Designing a minibinder against the growth inhibitor PemK

This site on PemK from Streptosporangiales mixes greasy and aromatic side chains with polar backbone groups. A binder has to cover the nonpolar surface without crowding it, while giving hydrogen-bond partners to the polar groups it shields from water. The starting binder has 90 residues in three helices. All structures and binding effects here are computed rather than measured, and may be mistaken.

Target sequence: MSDHRFGEVWTVQLGDRQEDRLIVSGDFYHTLYGDNVLTAHVAPADMARSLTAFVVDVGDGQAAMVDRISTVAVTRLKSKVGNLPEAQLSDVRSMIGTIFGLTG

Starting binder: SEKELIKQFKKDFKEILKLLKEVNKMKNLKKSKYKKLFDDVLVDLLAVYFNYENEFENQPEEEKEKFLEKYIKLLKHQIKILKKIKKKVS

Modelled complex:
């Protein structure tokens, strides 16, 4: 069983730099593709809002862009920053539904 | 073959999108104990969609059929879950 789950914010190592990412893949995906996670990019909240409507606040003036996804190797997950509160997780799930056309 | 597996993947993906729309329209879903399970399907489907759209073509040729089989396995599992939710919430 992996230590990482949907809705967690992690610091990831990307070459010689680090940045925070929101995990947007779920446990069944992690079981099937155990070496990788899908992550949403995190940026200062005002910058994120200028780039996309699919924005969820993650604290400390930062926001995740739920439509800006990159695969990250599990070995690059360095430290867990925290979990999104349930309200923000609900927003993430709603945004995923919108991406698949489940409005209404 | 890879070609046949891509065809099967696209077929299953169309079916799961149809089921997602049907189940999402059910008025009792939001208040039911199945809402969490429905949301789990969405999360896993996003992961497969982005992996296929962005990473599949970059896989070594000898690994592509294995990835497609995993995509199909996930989709068929999620189709069963959605059919169960549809029965239970209706």
């Amino acid at each position: 069983m992996s230590d990482h789950r949907f809705g967690e914010v992690w610091t990831v190592q990307l070459g010689d730099r680090q940045e925070d990412r929101l995990i947007v893949s779920g446990d069944f995906y992690h079981t099937l593709y155990g070496d990788n996670v899908l992550t949403a990019h995190v940026a200062p909240a005002d910058m994120a809002r200028s780039l996309t409507a699919f924005v969820v606040d993650v604290g400390d003036g930062q926001a995740a862009m739920v439509d800006r996804i990159s695969t990250v190797a599990v070995t690059r997950l360095k430290s867990k920053v925290g979990n999104l509160p349930e309200a923000q997780l609900s927003d993430v799930r709603s945004m995923i539904g919108t991406i698949f056309g489940l409005t209404g | 073959s890879e070609k046949e597996l891509i065809k099967q993947f696209k077929k299953d993906f169309k079916e799961i999108l149809k089921l997602l729309k049907e189940v999402n329209k059910m008025k009792n879903l939001k208040k039911s104990k199945y809402k969490k399970l429905f949301d789990d399907v969405l999360v896993d489907l996003l992961a497969v969609y982005f992996n296929y759209e962005n990473e599949f073509e970059n896989q070594p040729e000898e690994e592509k059929e294995k990835f497609l089989e995993k995509y199909i396995k996930l989709l068929k599992h999620q189709i069963k879950i959605l059919k169960k939710i549809k029965k239970k919430v209706s």

What happens with N24S/K36P, in the binder's first and second helices?

Prediction: The candidate underperforms the start in silico. Binder N24 originally hydrogen-bonds to the backbone of target L102, while binder K36 has no lasting contact. No reliable complex emerges. Serine may be too short, or proline may disrupt its helix.

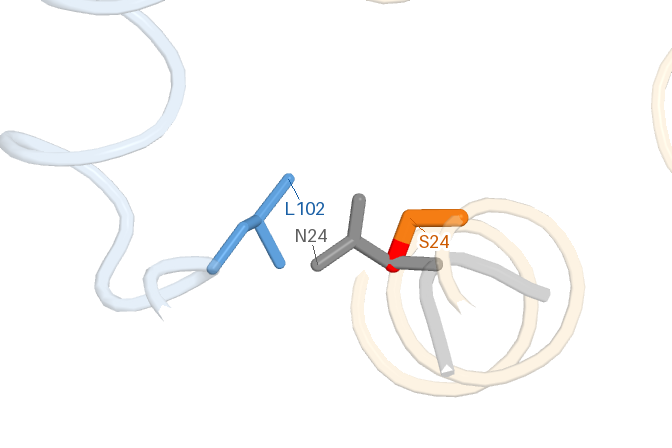
N24S beside target L102, with the old side chain gray, the new one orange and target residues blue. Throughout, dashed lines are the polar contacts of just the one model drawn; some don't hold up in repeat predictions, and the text doesn't count them.

How does N24Y/L42K compare with the start?

Prediction: Modelled binding is far weaker, and the binder's placement is uncertain. Besides replacing N24, this removes a second-helix leucine that rests against target G97 and L102. Burying a charged lysine there could be costly, though the tyrosine may also contribute.

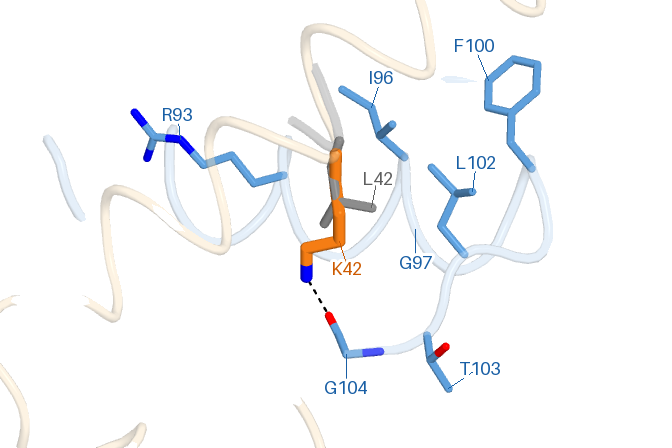
L42K near target I96, G97, F100 and L102.

Does L74I, in the third helix, make a difference?

Prediction: It is expected to bind more weakly. Binder L74 nestles against target F28, Y29 and L32. Isoleucine is equally large but branches nearer the backbone, so shape probably matters, although no dependable structure confirms this.

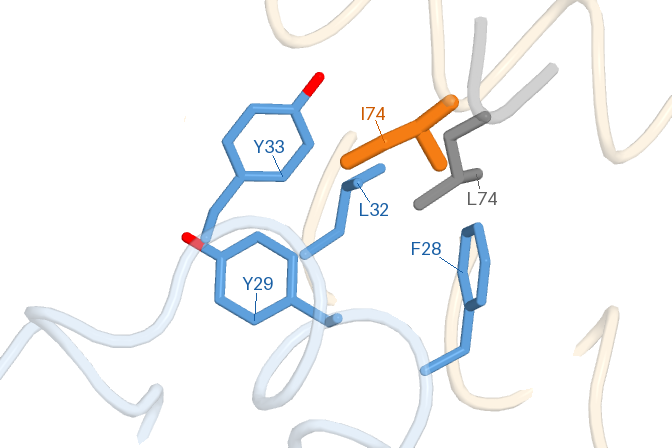
L74I among target F28, Y29, L32 and Y33.

What about V43L, in the second helix?

Prediction: Computed binding weakens. Binder V43 lies against target F6 and S25, whereas the leucine candidate cannot be placed confidently. The space may be too shallow for an extra carbon.

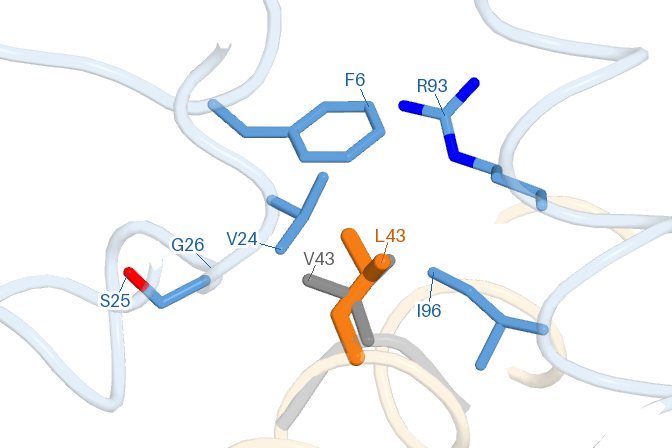
V43L near target F6, V24 and S25.

How does the second helix respond to D44L/A47W?

Prediction: This pair underperforms badly in silico, with no trustworthy bound arrangement. Binder D44 hydrogen-bonds to the backbone of target Y29, and binder A47 fits against target S25, Y29 and L38. Leucine's side chain cannot make that bond, and tryptophan probably overfills the alanine's space.

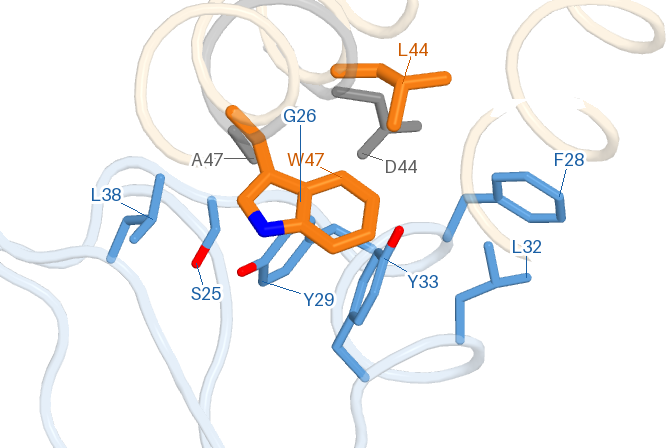
D44L/A47W laid onto the earlier design's pose, near target S25, F28, Y29 and L38.

What does a flexible side chain do in V43M?

Prediction: The candidate is predicted to bind far more weakly than the start. Its contacts are unresolved, but methionine, like leucine, reaches farther than valine, again suggesting limited room beside target F6 and S25.

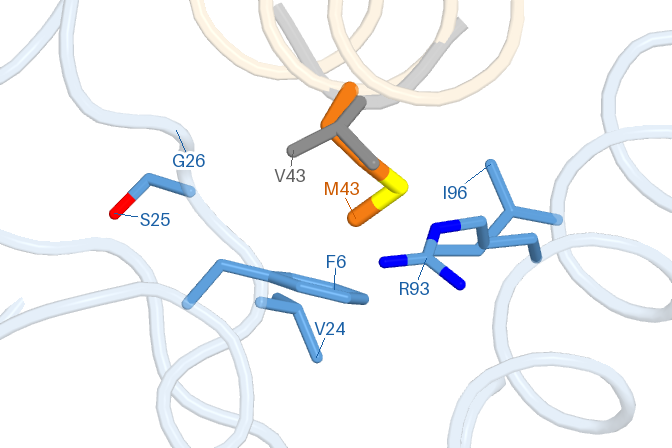
V43M near target F6, S25 and I96.

What follows from N24V/Y71W?

Prediction: Binding is weaker in the model, and the new geometry is uncertain. Valine cannot supply binder N24's side-chain hydrogen bond. In the third helix, Y71 leans on target Y33 and bonds to it through the binder's backbone, an arrangement that bulkier tryptophan might disturb.

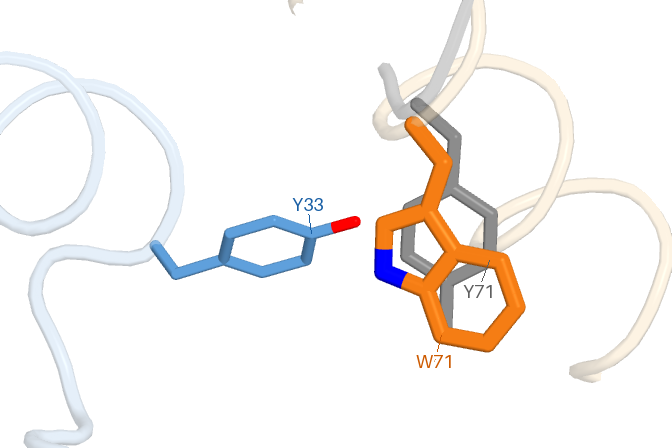
Y71W beside target Y33.

And Y71I alone?

Prediction: Computed binding is about the same, so the start remains the best design so far. Isoleucine keeps both the packing and the backbone bond with target Y33, suggesting that a ring is unnecessary. Some contacts elsewhere lapse, including binder D44's bond to target Y29.

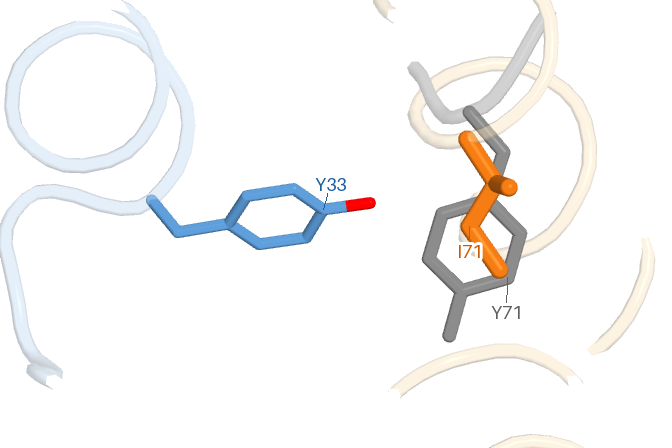
Y71I beside target Y33.

How does L45F/L46F, in the middle of the second helix, fare?

Prediction: It is predicted to bind more tightly and becomes the best design so far. Binder F45 retains contact with target F100, while binder F46 keeps target V24, I96 and F100 and also reaches I69. Binder D44 and N54 gain bonds to the backbones of target F28 and I69, respectively. Larger rings plausibly fill this greasy patch better, though neither change is tested alone.

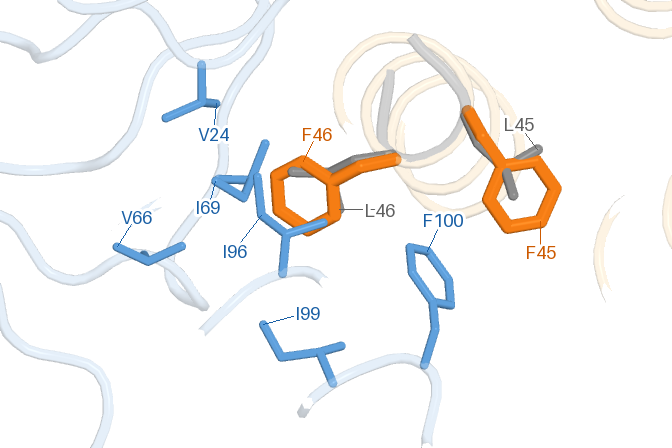
L45F/L46F among target V24, I69, I96 and F100.

With those phenylalanines carried forward, what does V43I/A47L do?

Prediction: Expected binding is much weaker, with no convincing complex. Both changes enlarge small binder side chains that sit against target S25. Crowding would fit the earlier results at these positions.

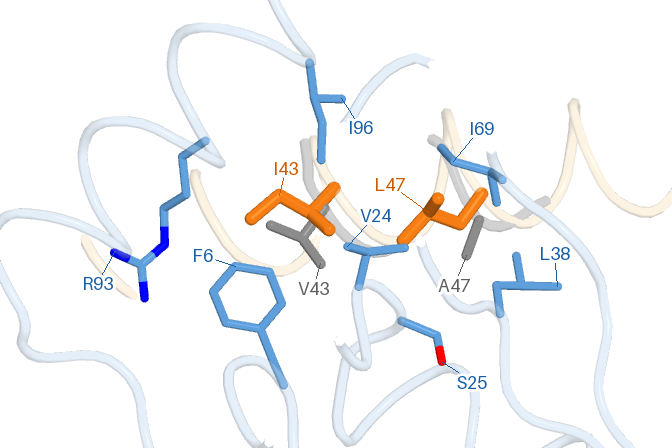
V43I/A47L near target F6, S25 and L38.

What is the effect of a polar side chain in Y71N?

Prediction: The candidate roughly matches the best design so far in silico and is not kept. Asparagine preserves the backbone bond to target Y33 and trades ring packing for a side-chain hydrogen bond. Binder E55 gains a bond to target T71 while binder D44 loses its bond to target F28, so gains and losses may cancel.

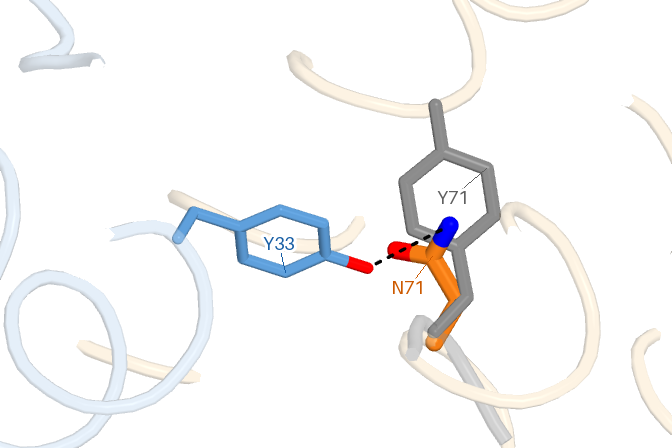
Y71N beside target Y33.

What comes of D44Y/E55D, at two acidic positions in the second helix?

Prediction: Modelled binding falls sharply, leaving the interface undefined. In the best design so far, D44 hydrogen-bonds to the backbone of target G26, F28 and Y29, a job suited to a compact carboxylate and probably not to tyrosine. Shortening binder E55 may also cost its contact with target T71.

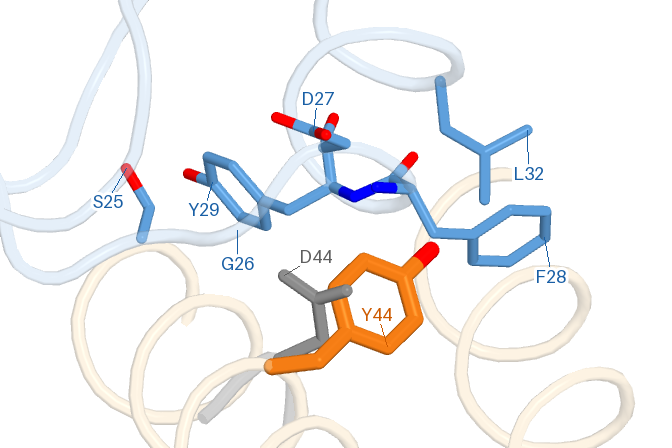
D44Y laid onto the earlier design's pose, near target G26, D27, F28 and Y29.

What if F50A removes a ring from the second helix?

Prediction: It outperforms the best design so far in silico and is carried forward. Alanine still touches target L38 and I69, while binder F46 now reaches target I99 and binder A47 regains target L38. The smaller side chain may let its neighbours settle closer.

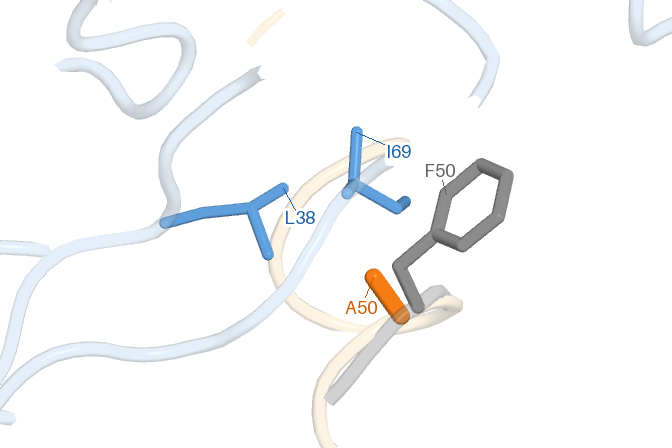
F50A beside target L38 and I69.

How does Y49F/Y71N behave on this background?

Prediction: It is expected to bind far more weakly. Binder F49 still meets target F100, and binder N71 bonds to target Y33, although binder N24 loses touch with target L102. These contacts hardly explain so large a drop. Since Y71N was neutral earlier, the lost Y49 hydroxyl is a suspect, but only that.

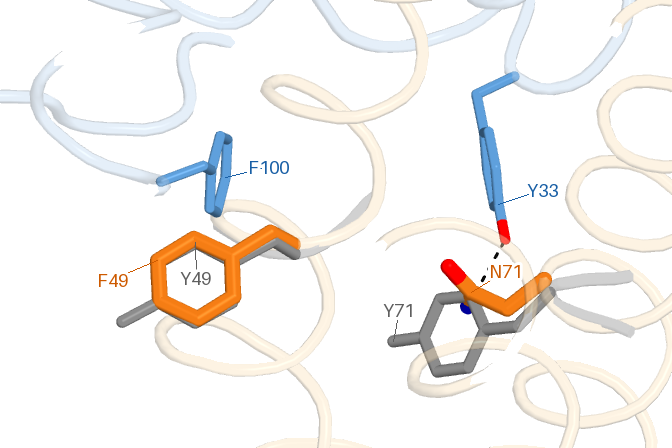
Y49F/Y71N with target F100 and Y33.

Where does Q59I/H77L lead?

Prediction: The pair underperforms in silico. Binder position 59, in a loop, makes no steady contact before or after. Binder H77 in the third helix touches target F28 and leucine does not, which may account for the decline.

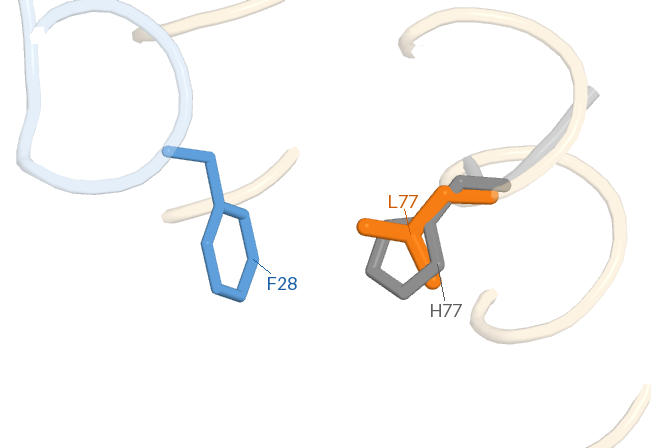
H77L beside target F28.

What about Y71N/Q78L, both in the third helix?

Prediction: Computed binding is far stronger, and both changes are kept. Binder Q78 only grazes target F28, whereas leucine settles against the ring, and binder N71 again swaps packing for a hydrogen bond with target Y33. Binder L37 also reaches target F28 and binder D44 adds a bond to the target D27 backbone, although binder L17 and F46 lose target F100 and I99, respectively. Better burial of F28 is a plausible cause, given Y71N's earlier neutrality, but Q78L is never tested alone.

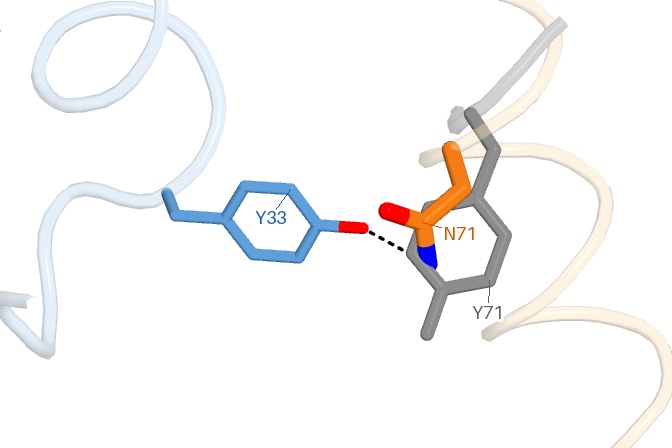
Y71N beside target Y33.

The best design overall carries L45F/L46F/F50A/Y71N/Q78L and is predicted to bind far more tightly than the start, with a confidently modelled interface.

Final binder: SEKELIKQFKKDFKEILKLLKEVNKMKNLKKSKYKKLFDDVLVDFFAVYANYENEFENQPEEEKEKFLEKNIKLLKHLIKILKKIKKKVS

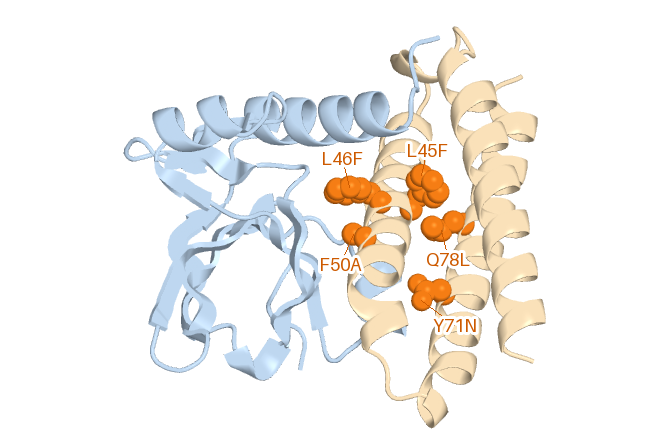
The whole final complex, with the target pale blue, the binder pale orange and side chains that differ from the start as orange spheres.

What does this target want from a binder?

The predictions favor nonpolar cover over two patches. Around target F100, that means phenylalanines at binder positions 45 and 46, with Y49 retained. Around target F28, it means binder L74, H77 and L78. They also favor keeping binder D44 to accept hydrogen bonds from the target backbone between G26 and Y29.

Where the second helix lies close to the target, small side chains do best in silico: valine at binder position 43 and alanine at 47 and 50. Binder position 71 is more permissive, holding its backbone bond to target Y33 as tyrosine, isoleucine or asparagine.

The predictions argue against lengthening binder V43 or putting isoleucine at 74. Less certainly, because the changes come in pairs, they discourage bulk at 47, charge at 42, proline in the second helix, and replacing N24 or D44.